# Tuning a nanobody against a TonB family protein

The target is a TonB family protein from Sphingomonadaceae, possibly a single domain of it. Every structure and outcome described here is a model's prediction, not an experimental finding.

Target sequence: MPEQSDVVPVQAPDDKKASALAAYQSQIWARIAARKPVGLHLSGVAMVRFVVGREGELVSVELSSSSGNTALDRLALRTVRNASPFAAPPMYVERDQLIFTIPFSFH

Starting nanobody: QVQLQESGGGLVQAGGSLRLSCAASGRTSSILAMGWYRQAPGKERELVATIYISGNKNYADSVRGRFTIARDNAKNTVYLQMNSLNPEDTAVYYCNADHRAGGLGLYQLYWGQGTQVTVSS

Folding the sequences together gives this model.
């Protein structure tokens, strides 16, 4: 049986970069999820866009899409703001800032 | 990962129109939204338009009524129809996509390489 020795691994450093980024994304999500209020019955989904700087600072936070409910919108923005600051992004990320979107629903 | 390829930029006279295209390839099943940002010389990137998988759209105030974003879901391609262009619309236009971060309710924005739009007076 011939061996598959001709296959050259191409993505080893990129695999570690992808794993580090995925772990970072999970940390971002977990911090926000931990601060999300529970037990609310608000209709709609707010889309919050936020920017994380090179040192983990919250550079900006804004609605990218309103839920149609001012209370939900304000709560979503406050939840993200209260989760800051975040950990610094992995060194492998080439950009100075990372931009995220998170849907918020409360029910 | 998702890869984004822009096209359709160029030089146009004030009052004219252009249509930008952006094709997404790779892991496109996890895309929440696609859209456009732009960056004029000496300025920060700013939102132009976003279209969500739901069909909802969002526009910057400066382009509302002049620009239209549309998505061809079968081709994973987004279009920006730009009408009534003026010199203030001159910028590099970047396609972007919000891609799901694993199985989480978080999305990260990824960028294309950009396409130049120049509006002459």
């Amino acid at each position: 049986m011939p061996e598959q020795s001709d296959v050259v691994p191409v993505q080893a450093p990129d695999d570690k970069k992808a794993s580090a980024l995925a772990a970072y994304q999970s940390q971002i999500w977990a911090r926000i999820a931990a601060r999300k209020p529970v037990g609310l019955h608000l209709s709609g989904v707010a889309m919050v866009r936020f920017v994380v700087g090179r040192e983990g600072e919250l550079v900006s936070v804004e609605l990218s899409s309103s839920s149609g409910n001012t209370a939900l919108d304000r709560l979503a923005l406050r939840t993200v703001r209260n989760a800051s600051p975040f950990a610094a992004p992995p060194m492998y990320v080439e950009r100075d800032q990372l931009i995220f979107t998170i849907p918020f629903s409360f029910h | 990962q998702v890869q984004l390829q822009e096209s359709g930029g160029g030089l146009v006279q004030a009052g004219g129109s252009l249509r930008l295209s952006c094709a997404a390839s790779g892991r496109t099943s996890s895309i929440l939204a696609m859209g456009w940002y732009r960056q004029a010389p000496g300025k920060e990137r700013e939102l132009v338009a976003t279209i969500y998988i739901s069909g909802n759209k969002n526009y910057a105030d400066s382009v509302r009524g002049r620009f239209t974003i549309a998505r061809d879901n079968a081709k994973n391609t987004v279009y920006l129809q730009m009408n009534s262009l003026n010199p203030e619309d001159t910028a590099v236009y970047y396609c972007n996509a919000d891609h799901r971060a694993g199985g989480l309710g978080l999305y990260q924005l990824y960028w294309g390489q950009g396409t130049q739009v120049t509006v002459s007076s």

Residues are numbered sequentially along each chain, not by an antibody scheme. The nanobody lays its CDR3 loop along a target strand, where binder Y107 and L109 form backbone hydrogen bonds with target T101 and I99. Binder L106 sits between helix and sheet, against target Q25, I28, W29, F50 and F100. Binder D98 and framework residue Y37 both engage target R49, while CDR2 meets target M47, S64 and S65. Each candidate is made from the best design so far, called the parent, and compared with it.

1. L109F enlarges a CDR3 leucine that rests on target I99. Checked in silico, it looks like a downgrade, and the parent stays. The phenylalanine keeps the backbone bond and the contact with I99, and also reaches target R49. The ring may crowd that arginine, although no lost contact explains the result.

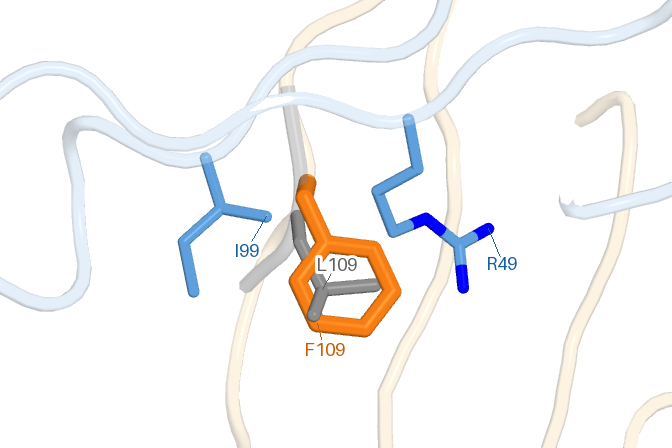
L109F beside target R49 and I99, with the old side chain gray, the new one orange and target residues blue. The close-ups each come from a single predicted structure, whose polar contacts are dashed; the text counts only contacts that most of the models share.

2. D98E/A101V alters two CDR3 residues: D98 forms a salt bridge with target R49 and a hydrogen bond with target T101, and A101 touches target Q25. The pair is predicted to hurt binding greatly and is dropped. The nanobody can no longer be placed reliably, and either change could be responsible.

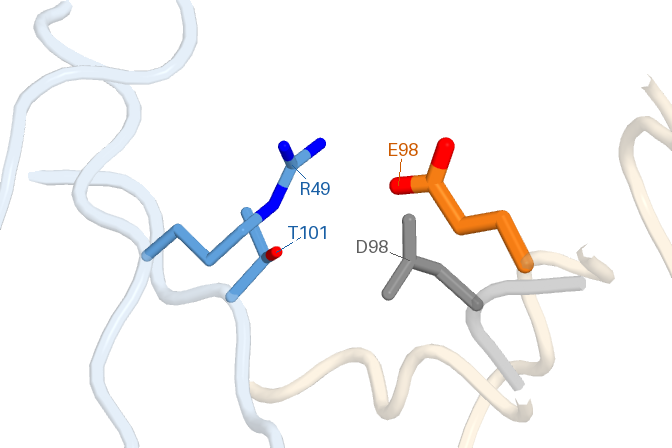
D98E with target R49 and T101.

3. G103N gives a side chain to a CDR3 glycine that has no lasting contact with the target. The computed verdict is a probably better binder, and it becomes the parent. The asparagine finds no consistent partner either, so contacts do not explain the gain. It may restrict the loop's flexibility.

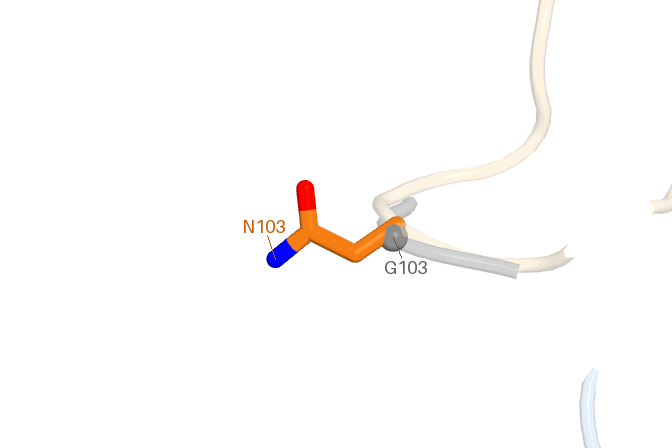
G103N, with no target residue near enough to show.

4. D98E, now alone, lengthens the acid that pairs with target R49 and T101. The variant is expected to be far less able to bind and is discarded. No dependable binding mode emerges. Glutamate keeps the charge but adds a methylene group, so the site probably needs the carboxylate at aspartate's shorter reach.

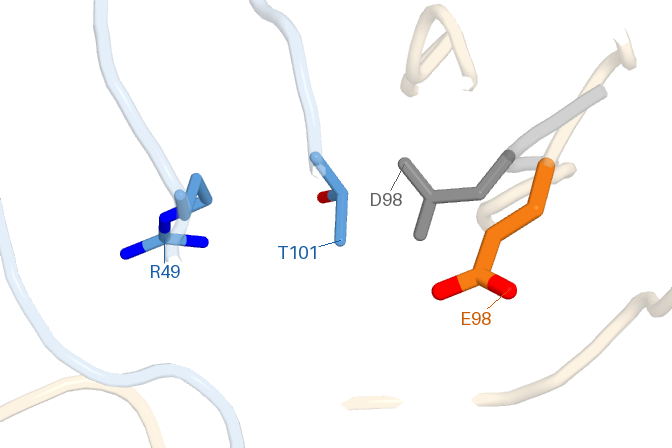
The single change D98E beside target R49 and T101.

5. Y52A/D98E combines the longer acid with removal of a CDR2 ring that touches and hydrogen-bonds to target S64. In silico this looks like a severe downgrade, with an uncertain complex, and the parent stays. D98E alone does similar damage, so little can be learned about the tyrosine.

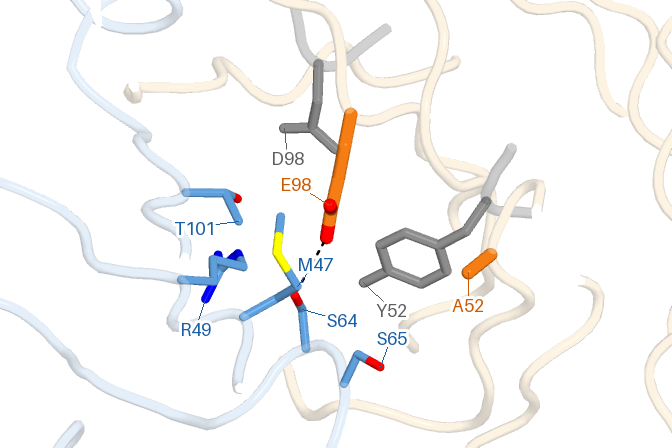
Y52A/D98E among target M47, R49, S64, S65 and T101.

6. S54N/A101V changes a CDR2 serine with no regular target partner and the CDR3 alanine against target Q25. The pair is predicted to help binding, and both are carried forward. N54 grazes target M47, and V101 still meets Q25. Elsewhere, binder N56 gains a hydrogen bond to target S65, while binder L104 loses a contact it had with Q25 in the parent. The loops may settle into a better fit, but neither change can be credited alone. The result also points to D98E as the trouble in candidate 2.

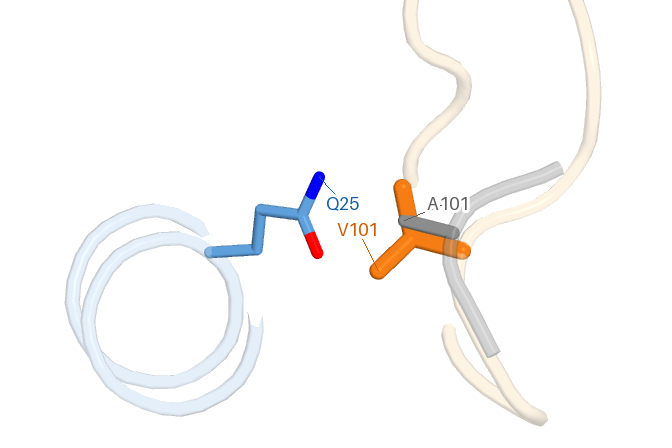
A101V next to target Q25.

7. L109R puts a positive charge in place of the leucine on target I99. The prediction is a much worse binder, and it is set aside. The arginine keeps the backbone bond and packing but lies close to target R49, which loses its hydrogen bond from binder Y37. Charge repulsion is a likely cause. Together with L109F, this suggests that larger side chains here intrude on R49.

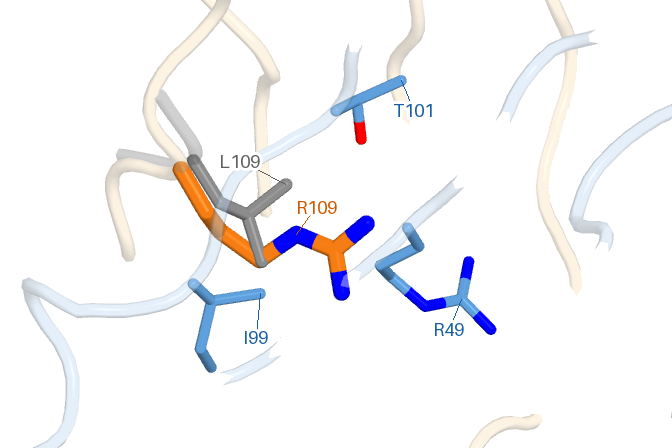
L109R with target R49, I99 and T101.

8. G105T/L106A changes a CDR3 glycine that skims target W29 and T101 to P103, and shortens the leucine lodged between helix and sheet. The variant is modelled as far less able to bind and is dropped. Its position on the target is unresolved. Alanine may leave a hydrophobic hollow unfilled, or threonine may not fit where glycine did.

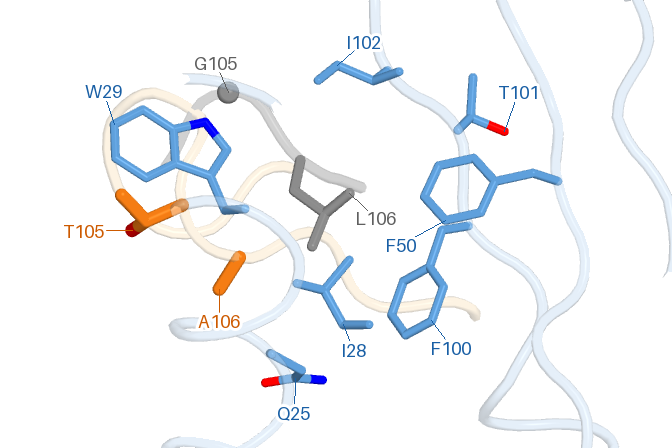
G105T/L106A laid onto the parent's pose, with target residues including I28, W29, F50 and F100.

9. L32N/L104G replaces two leucines, one in CDR1 against target M47 and T101, the other in CDR3 against target W29. Checked computationally, it looks like a large step down, and the parent stands. The model finds no convincing arrangement. Both changes remove nonpolar surface, a plausible cause, but their shares cannot be separated.

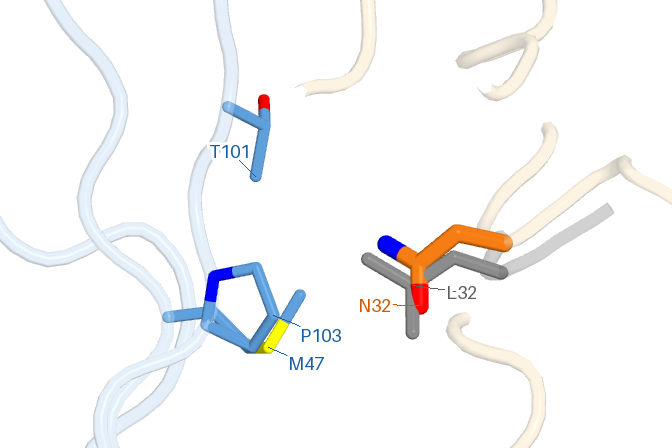
L32N near target M47, T101 and P103.

10. L106A/Y110I trims the leucine among target I28, W29, F50 and F100 and replaces a CDR3 tyrosine that only brushes target Q25. The changes are predicted to hurt binding badly and are rejected. No reliable complex results. Both candidates containing L106A fare poorly, which implicates lost hydrophobic packing without isolating it.

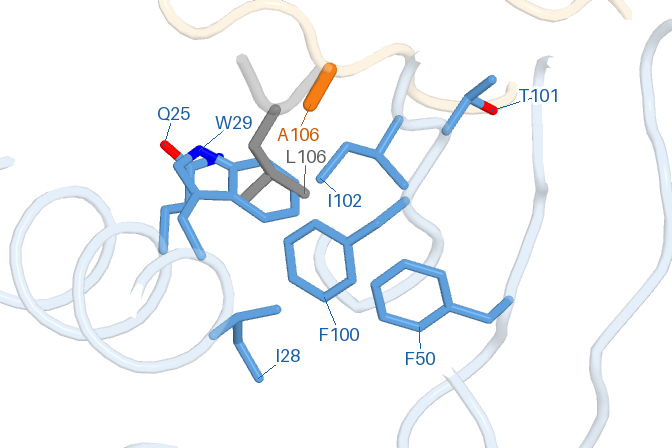
L106A amid target residues including Q25, I28, W29, F50 and F100.

11. Y107N puts a small amide in place of the CDR3 ring lying across target T101 and P103. The computed verdict is a far worse binder, and the tyrosine stays. The nanobody's placement becomes doubtful. Asparagine could in principle make the same backbone bond to T101, so the loss probably reflects the missing ring, or asparagine's weaker preference for a strand conformation.

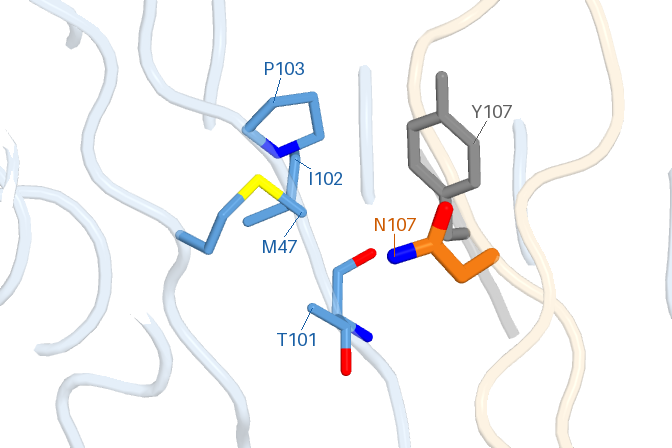
Y107N with target M47, T101, I102 and P103.

12. L104P/L106Y changes the leucine on target W29 and the one reaching in to target F50 and F100. The variant is expected to bind far less well and is not kept. There is no trustworthy structure to inspect. Proline may distort the loop, and tyrosine may be too bulky or polar for the hollow.

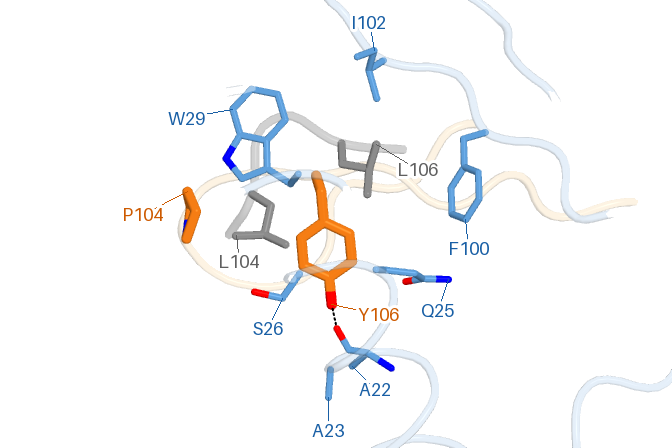
L104P/L106Y near target residues including Q25, S26, W29 and F100.

13. L104F/Y107V adds a ring at the position facing target W29 and removes the one over target T101 and P103. In silico it looks like a major downgrade, without a clear binding mode, and the parent remains. Valine suits strands but covers less surface, so the result fits a need for the ring at binder position 107, though L104F may also contribute.

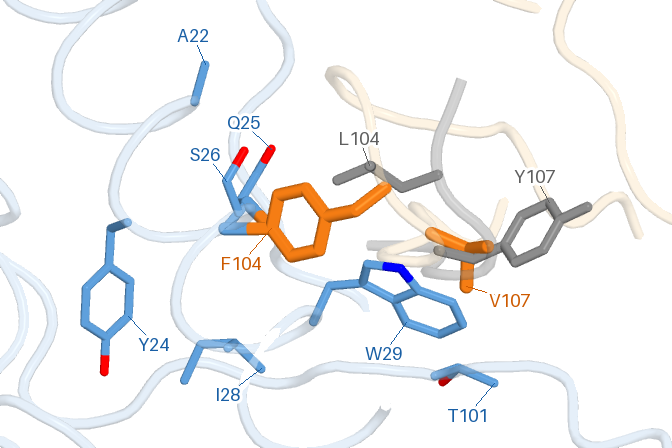
L104F/Y107V with target residues including Q25, S26, W29 and T101.

14. Y52W/L106E enlarges the tyrosine lying against target M47, S64 and S65 and makes the leucine in the hollow acidic. The pair is predicted to hurt binding sharply and is discarded. The model cannot settle on a complex. Burying a charge among nonpolar residues is probably costly, and tryptophan also lacks tyrosine's hydroxyl for bonding to S64.

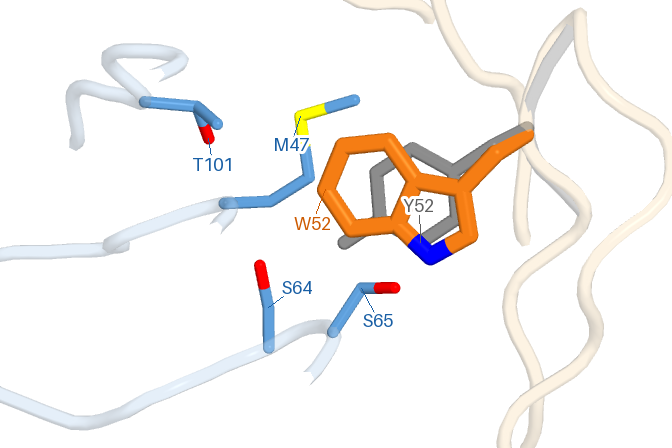
Y52W laid onto the parent's pose, with target M47, S64, S65 and T101.

15. Y110R replaces the tyrosine that lightly touches target Q25. The model marks it as probably a better binder, and it becomes the parent. The arginine makes no persistent target contact, so the interface offers no direct explanation. A charged side chain may simply suit this peripheral position.

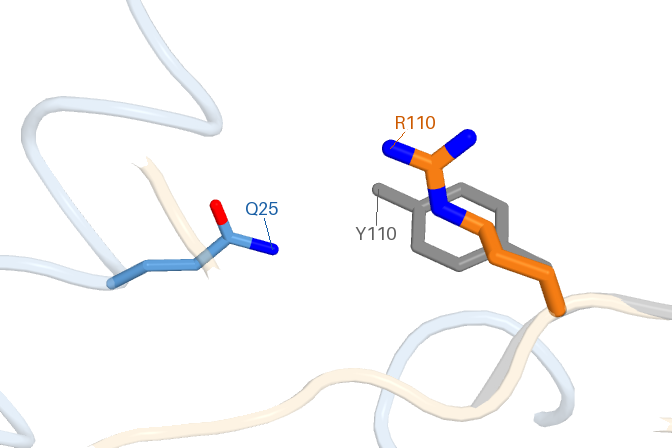
Y110R near target Q25.

16. Y52F/Y107I removes the hydroxyl from the tyrosine bonded to target S64 and the ring from the tyrosine on target T101 and P103. The variant is predicted to be much less able to bind, and the parent is retained. No credible placement is found. Either loss could matter, but all three replacements of binder Y107 remove its ring and accompany a large decline.

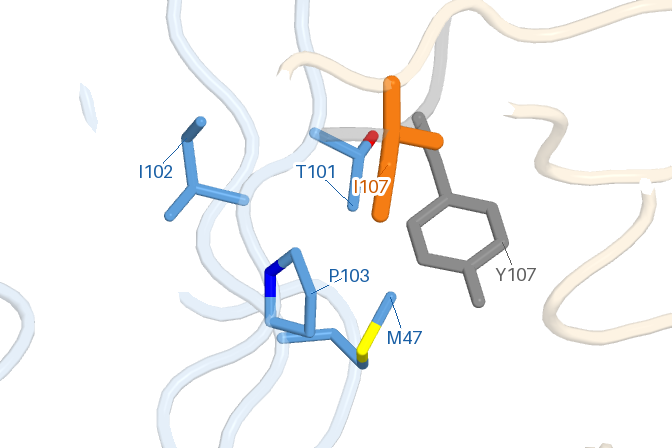
Y107I with target M47, T101, I102 and P103.

The best design overall is candidate 15, which carries S54N/A101V/G103N/Y110R.

Final nanobody: QVQLQESGGGLVQAGGSLRLSCAASGRTSSILAMGWYRQAPGKERELVATIYINGNKNYADSVRGRFTIARDNAKNTVYLQMNSLNPEDTAVYYCNADHRVGNLGLYQLRWGQGTQVTVSS

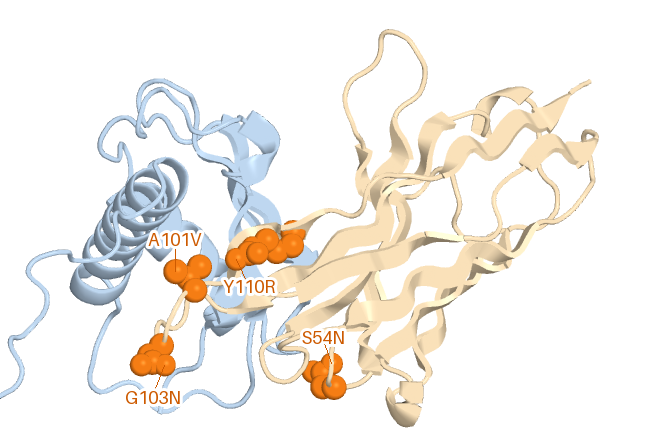
The final complex, with the target pale blue, the binder pale orange and the side chains changed from the start as orange spheres.

This design is predicted to bind far better than the start, and its interface is modelled with confidence. The central contacts persist. In addition, binder N56 bonds to target S65, framework residues R45 and W111 engage target D96, and binder Q108 bonds to the backbone of target Q97 instead of to Q25.

For this target, the predictions favor a CDR3 that pairs its backbone with target I99 and T101. Single changes give the clearest guidance: keep a short acid at binder position 98 for target R49, tyrosine at 107 over target T101 and P103, and a modestly sized hydrophobic leucine at 109. Paired changes suggest, less firmly, keeping binder L106 in the hollow, L104 on target W29, L32 on target M47 and Y52 beside target S64. The predictions disfavor lengthening the acid, bringing bulk or positive charge toward R49, and placing a small, charged or aromatic residue at 106. The predicted gains come from positions at the edge of the interface, with its core left intact.